# Reading the interface between a nanobody and FlhD

The target is the flagellar transcriptional regulator FlhD: MSATSEMLAEINEVNLSYLLLAQRLLREDKAMGMFRMGISEELADVLANLTLAQTVKLAASNQMLCRFRFDDHALLSSLADKGRSSAVSHAHSAILMAGQPVESLR

The starting nanobody is: EVQLVESGGGLVQAGGSLRLSCVASGITSPLKNMAWYRQPPGNERDWVATIFSRRILYADSVKGRFTVSRDNAKNTLYLQMNSLEPEDTATYYCWDFVKKIWGQGTLVTVSS

Backbone model:
Amino acid sequence: MSATSEMLAEINEVNLSYLLLAQRLLREDKAMGMFRMGISEELADVLANLTLAQTVKLAASNQMLCRFRFDDHALLSSLADKGRSSAVSHAHSAILMAGQPVESLR
Amino acid sequence: EVQLVESGGGLVQAGGSLRLSCVASGITSPLKNMAWYRQPPGNERDWVATIFSRRILYADSVKGRFTVSRDNAKNTLYLQMNSLEPEDTATYYCWDFVKKIWGQGTLVTVSS
């Protein structure tokens, strides 16, 4: 059995941890959980109401359920290449981490 | 071909204990993300317990009475069932989440 099987098992583990944390955040404070997860209210309602059996089944997906929050490759590349010398790049990163939509960075 | 084979089922009186085993046969990698399910007579399969690398989870109905464990050296999954109740009567199956295969099942009958 191969590294592929090991990777799938690791994906499942991350998915499970993600779903359990998401559910806890949303049940404790829905608005804050939505903010921290970067998800819509519709998705938050679904996640908060999953049974444990459903959570485990969903976690066993072959794909990561969480996705990278940023779509703007230019900002991410700026962090990688110029983070040592650019306060502007750090400010853009802080704005993205706070959950503001990229288009609102004008 | 990889197959999962459960064993250890049988007839036991309420309050008793059983330990189920699920052994992977054939040429296979170590067991990873595994679960126990059970199918009561005339009903659908219900989730019982899951063991991942870092997490072990139980259905509320069995929490505190059942314990899942794994022996990687023997490539074997276990389910220790204590304080058995008639409602625990079912065919018990192991499930491999990575390989997407079921075992053939082992019958547990709990009598009053």

The site is mostly helical. It follows the target from M1 through A9, N12, E13, L16 and L20, and includes a second stretch from L52 to A60. The nanobody meets it with all three CDR loops and framework residue W47. Numbering is sequential along each chain, not an antibody scheme.

All structures and effects here come from computation, not experiment. Each trial changes the binder and is compared with the parent sequence, the best design so far, which stays in place unless a trial improves on it.

## Trial 1: S29→Y, L57→Y, F97→N

Problem: S29 in CDR1 touches target M1, L57 in CDR2 touches L16, and F97 in CDR3 touches V56 and A60. Is predicted binding worse after these changes?

Solution: Yes, far worse. No reliable pose emerges. Losing the greasy F97 ring or crowding position 57 could be responsible, but the changes cannot be separated.

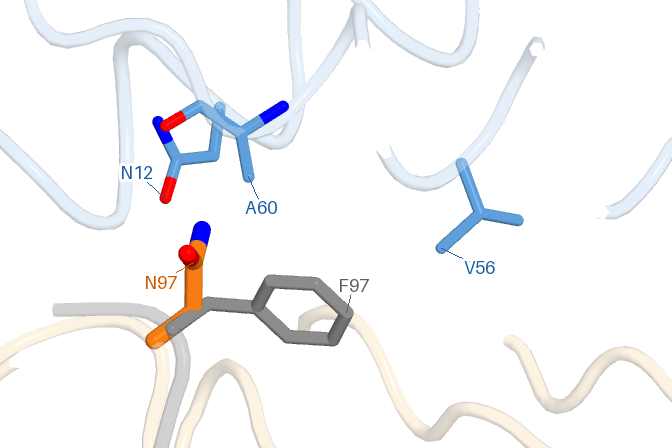
F97→N near target N12, V56 and A60, overlaid on the parent's pose, with the old side chain gray, the new one orange and target residues blue. Dashes in these pictures mark polar contacts in a single prediction; the discussion ignores those that don't recur across predictions.

## Trial 2: K32→P, S53→Y

Problem: K32 in CDR1 rests on target A9, and S53 in CDR2 makes a backbone hydrogen bond to E13. Are these changes bad news?

Solution: Yes, predicted binding suffers. P32 keeps A9, and Y53 spreads over E6, A9, E10 and E13, hydrogen-bonding to E10. However, binder positions 33, 53 and 54 lose backbone hydrogen bonds, which may outweigh the added contact.

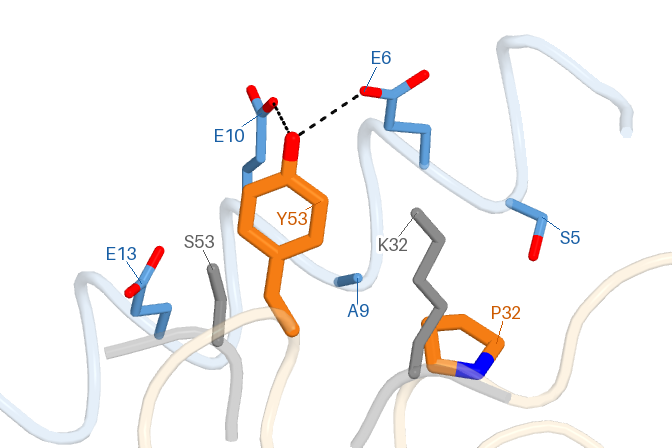
S53→Y and K32→P beside target E6, A9, E10 and E13.

## Trial 3: L57→E

Problem: L57 lies against target L16. With glutamate here, does predicted binding go down?

Solution: Yes, sharply, and the model finds no dependable pose. A charge is probably costly against this hydrophobic surface.

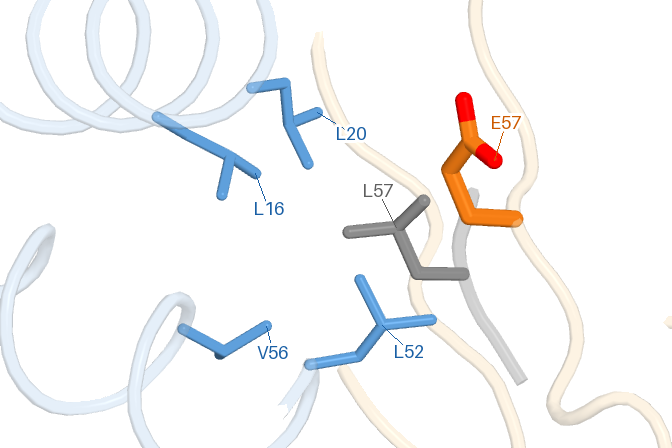
L57→E with target L16, L20, L52 and V56.

## Trial 4: K32→L

Problem: K32 touches target A9. Should leucine go into an affinity-maturation round?

Solution: Yes, it is predicted to boost binding, and it enters the parent sequence. L32 contacts S5 and A9, a small, uncharged patch that plausibly prefers a nonpolar neighbor. The gain comes despite binder R54 losing its salt bridge to E13.

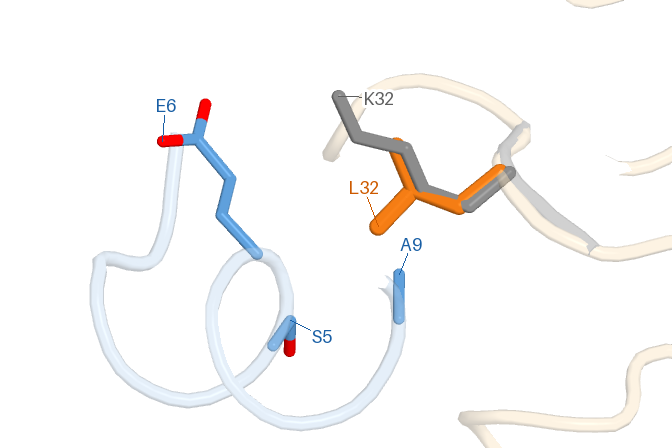
K32→L beside target S5, E6 and A9.

## Trial 5: F52→M, R55→I, V98→L

Problem: In CDR2, F52 touches target N12, E13 and L16, while R55 touches L16 and L20 and hydrogen-bonds to S17 and E13. V98 in CDR3 meets S5 and A9. Do these changes improve predicted binding?

Solution: Yes, it goes up, and all three are carried forward. M52 keeps the same partners. I55 gives up the S17 bond but lies against E13, L16 and S17, and L98 reaches L8 and A9. A better hydrophobic fit is likely, though no single change can claim it.

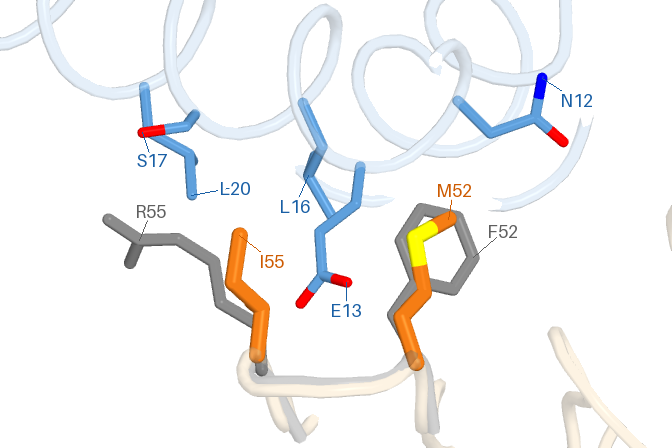
R55→I and F52→M along target N12, E13, L16, S17 and L20.

## Trial 6: F97→L

Problem: F97 covers target V56 and A60. Is the design a worse binder with leucine?

Solution: No, it is predicted to bind about the same. L97 keeps only A60, while binder K100 gains a hydrogen bond to that residue's backbone. An aromatic ring seems dispensable here.

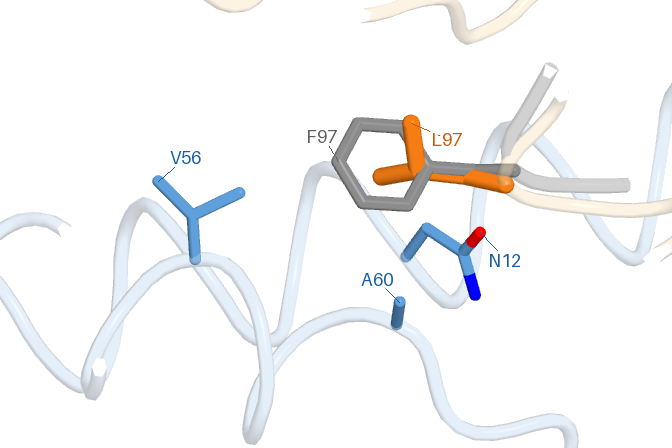
F97→L near target N12, V56 and A60.

## Trial 7: S53→G, F97→Y

Problem: S53 makes a backbone hydrogen bond to target E13, and F97 touches V56 and A60. Is this pair bad news?

Solution: No, good news: predicted binding rises, and both join the parent sequence. G53 only grazes E13, and Y97 keeps A60. Binder M52 shifts from E13 to A60, and I55 loses its backbone bond to E13. These contacts do not explain the gain, although glycine might let CDR2 relax.

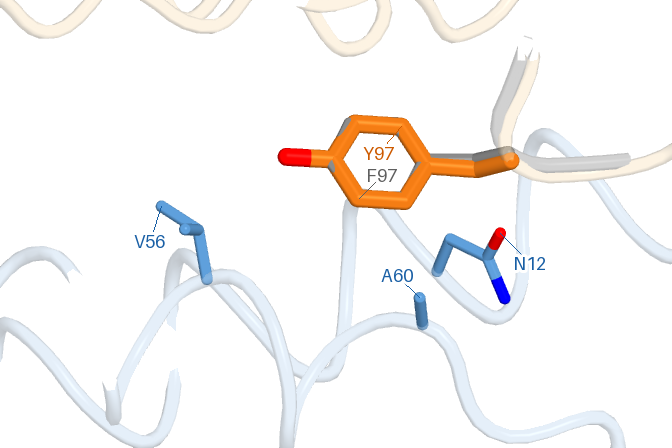
F97→Y near target N12, V56 and A60.

## Trial 8: S29→Y, M52→F

Problem: S29 touches target M1, and M52 meets N12, L16 and A60. Does predicted binding fall after these changes?

Solution: Yes, it falls. Y29 finds no lasting partner. F52 adds E13, V56 and A59, and V56 trades binder W47 for Y97. The ring may disturb its neighbors, or the loss may come from position 29.

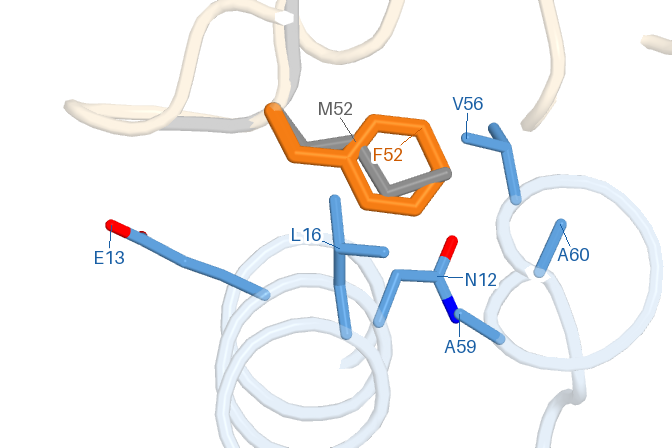
M52→F among target N12, E13, L16, V56, A59 and A60.

## Trial 9: N33→Y, L98→Y

Problem: N33 in CDR1 hydrogen-bonds to target N12 and the backbone of A9. L98 touches L8 and A9. Should two tyrosines go into maturation?

Solution: No, they are predicted to undermine binding severely, leaving no trustworthy pose. Both rings would crowd the same stretch of helix, and tyrosine probably cannot reproduce the asparagine's bonds.

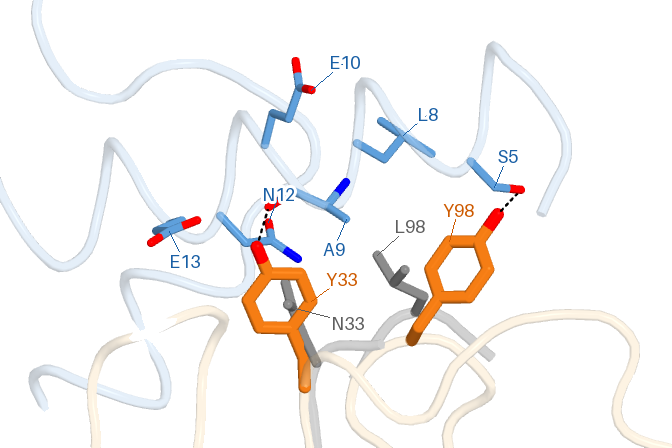
N33→Y and L98→Y near target L8, A9 and N12.

## Trial 10: L57→G

Problem: L57 now touches both target L16 and L20. Does glycine improve predicted binding?

Solution: No, it is worse. G57 merely brushes L52. Removing the side chain presumably leaves the two target leucines uncovered.

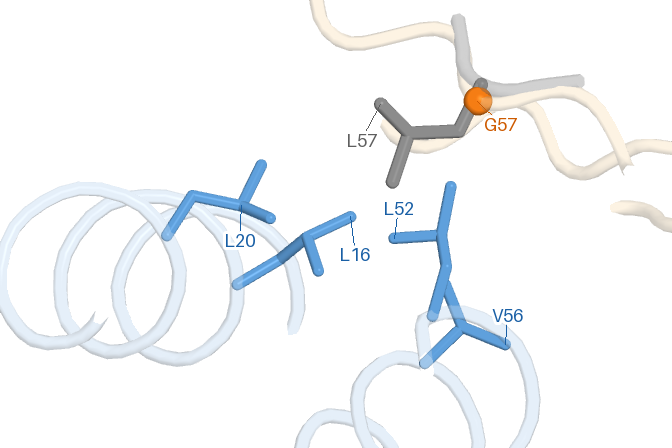
L57→G with target L16, L20, L52 and V56.

## Trial 11: L98→H

Problem: L98 sits against target L8 and A9. Is the design worse with histidine?

Solution: Yes, it is predicted to bind worse. H98 keeps both partners and adds a hydrogen bond to N12. That bond apparently does not repay the cost of burying a polar ring against nonpolar residues.

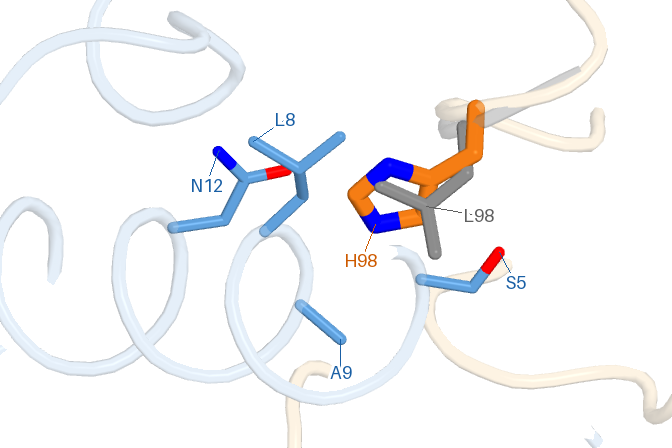
L98→H beside target S5, L8, A9 and N12.

## Trial 12: I55→S, L57→V, Y97→H

Problem: I55 lies along target E13, L16 and S17, L57 covers L16 and L20, and Y97 meets A60. Are these changes bad news?

Solution: Yes, predicted binding suffers. H97 keeps A60, but S55 and V57 only skim the target. Thinner cover over L16 is a plausible cause, though none of the changes is isolated.

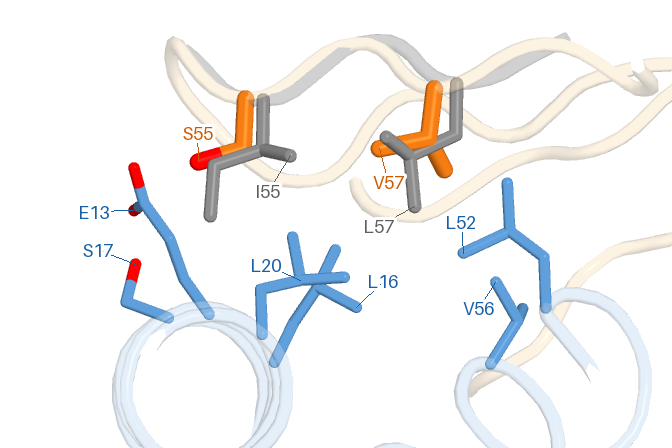
I55→S and L57→V facing target E13, L16, S17 and L20.

## Trial 13: S29→L, N33→I, L57→S

Problem: S29 touches target M1, N33 bonds to A9 and N12, and L57 covers L16 and L20. Does predicted binding go down?

Solution: Yes, steeply, and the binder has no convincing placement. Losing polar bonds at 33 and hydrophobic cover at 57 probably removes two supports at once.

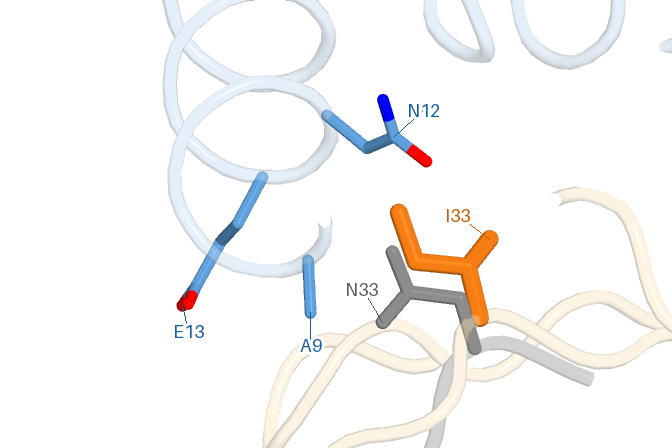
N33→I near target A9, N12 and E13, overlaid on the parent's pose.

## Trial 14: P30→D, R54→K

Problem: P30 in CDR1 touches target M1, and R54 in CDR2 makes a backbone hydrogen bond to E13. Do these changes belong in maturation?

Solution: They are optional, since predicted binding seems unaffected. The parent sequence stays. D30 and K54 keep the same contacts, as fits a bond that relies on backbone more than side chain.

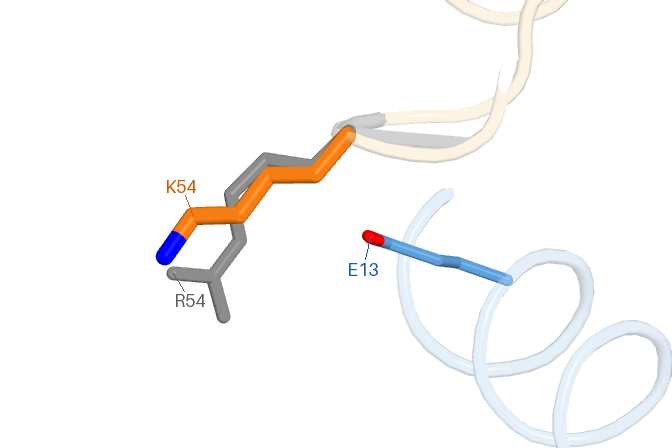
R54→K beside target E13.

## Trial 15: S29→L, N33→V, R54→N

Problem: S29 touches target M1, N33 bonds to A9 and N12, and R54 bonds to E13. Do these changes improve predicted binding?

Solution: No, it is worse. L29 hardly reaches M1, while N54 keeps the backbone bond. V33 still touches A9 and N12, but its side chain cannot hydrogen-bond, making it the likeliest of the three suspects.

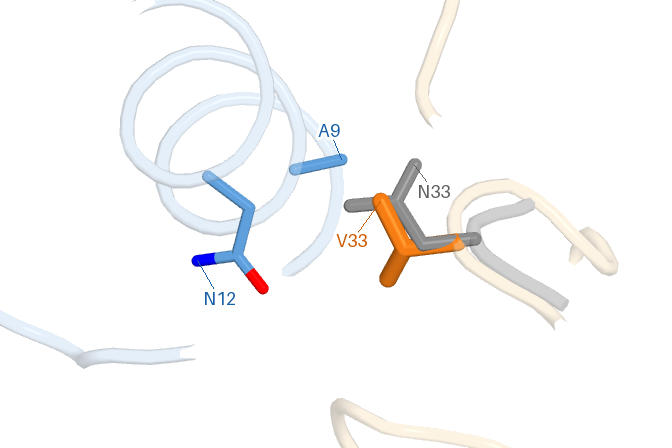
N33→V beside target A9 and N12.

## Trial 16: L32→V, Y58→H

Problem: L32 touches target A9, and Y58 in CDR2 just grazes L52. Is the design worse after this pair?

Solution: No, it is predicted to bind about the same. V32 contacts M1 instead, and H58 stays at the fringe, where its identity probably matters little.

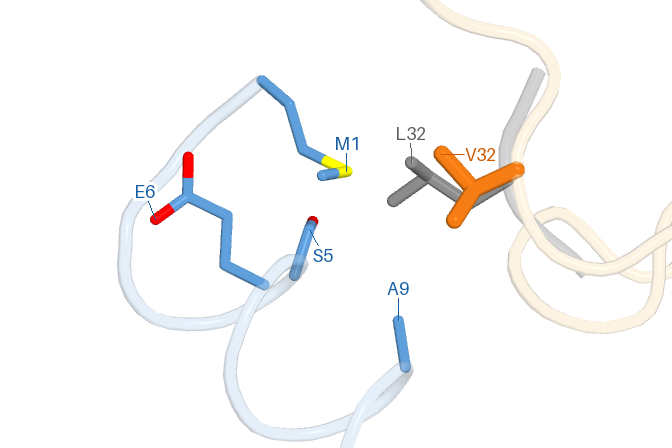
L32→V near target M1, S5, E6 and A9.

## Trial 17: L32→V

Problem: L32 rests on target A9. Is valine alone bad news?

Solution: No, the prediction is neutral. V32 again trades A9 for M1. This suggests that Y58→H was not masking an effect in the previous trial.

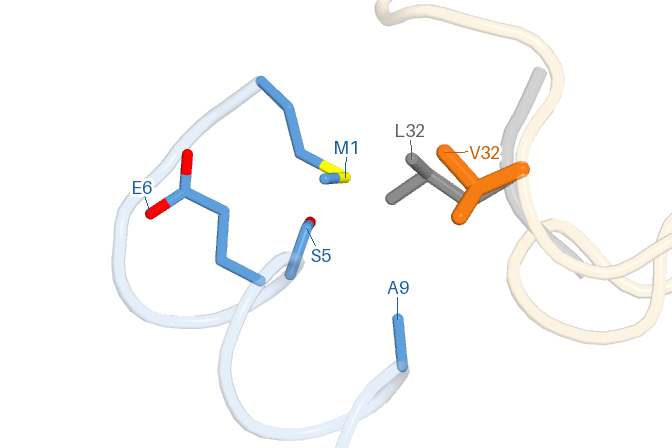
L32→V with target M1, S5, E6 and A9.

## Trial 18: L57→E, L98→Y

Problem: L57 covers target L16 and L20, and L98 meets L8 and A9. Does predicted binding drop with these changes?

Solution: Yes, it drops. Unlike in trial 3, a pose survives: E57 touches L20 and L52 but leaves L16, and Y98 touches S5 and L8 but leaves A9. Both probably fit the nonpolar surface less well than leucine.

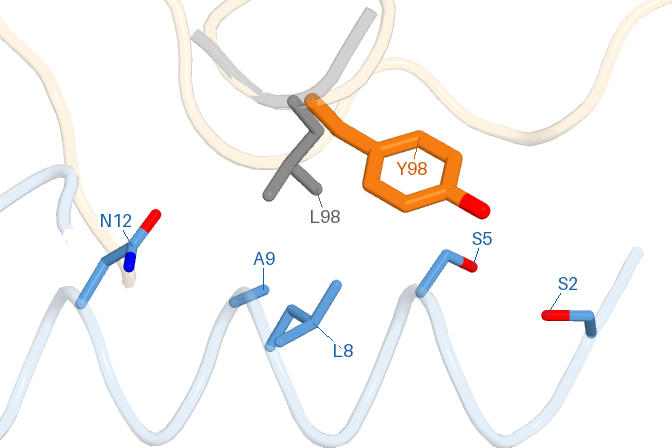
L98→Y near target S5, L8, A9 and N12.

## Trial 19: L32→F, Y58→F

Problem: L32 touches target A9, and Y58 brushes L52. Should two phenylalanines go into maturation?

Solution: They are optional, as predicted binding is about level. F32 spans M1, E6 and A9, while F58 remains marginal. Position 32 seems roomy enough for nonpolar side chains of several sizes.

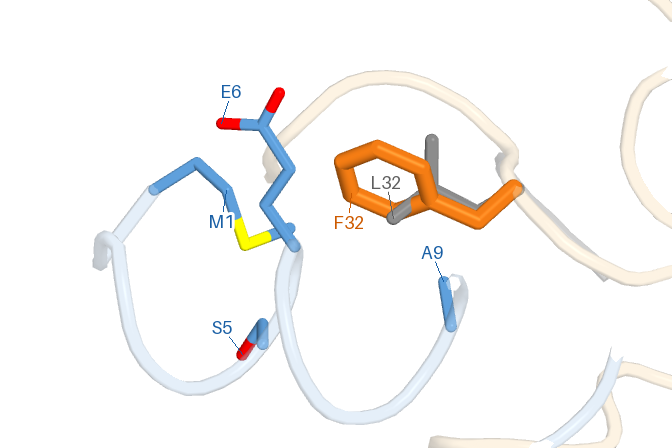
L32→F beside target M1, S5, E6 and A9.

## The resulting design

The best design is the parent sequence from trial 7: EVQLVESGGGLVQAGGSLRLSCVASGITSPLLNMAWYRQPPGNERDWVATIMGRIILYADSVKGRFTVSRDNAKNTLYLQMNSLEPEDTATYYCWDYLKKIWGQGTLVTVSS

It carries K32→L, F52→M, S53→G, R55→I, F97→Y and V98→L. It is predicted to bind far better than the start, with a confidently modelled interface.

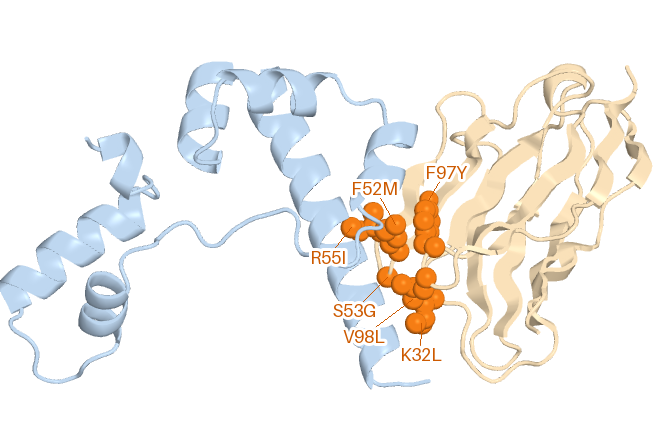
The final complex, with the target pale blue, the binder pale orange and side chains that differ from the start as orange spheres.

## What FlhD wants from a binder

The predictions favor hydrophobic cover around a small polar anchor. Binder L57 over target L16 and L20, and L98 over L8 and A9, have the clearest support, since each fares worse when replaced alone. N33 supplies hydrogen bonds to A9 and N12, and every design without it does worse, though always alongside other changes.

Position 32 suits leucine, valine or phenylalanine. M52, G53, I55 and Y97 are favored in combination, with no individual credit. W47 and T50 cover the target's surface around V56 but go untested, while positions 30, 54 and 58 tolerate some variation.

The predictions argue against charge or a shrunken side chain at 57, polar rings at 98, and giving up the hydrogen bonds at 33. They also warn against prizing contacts for their own sake, since a new hydrogen bond or a wider footprint can accompany weaker predicted binding.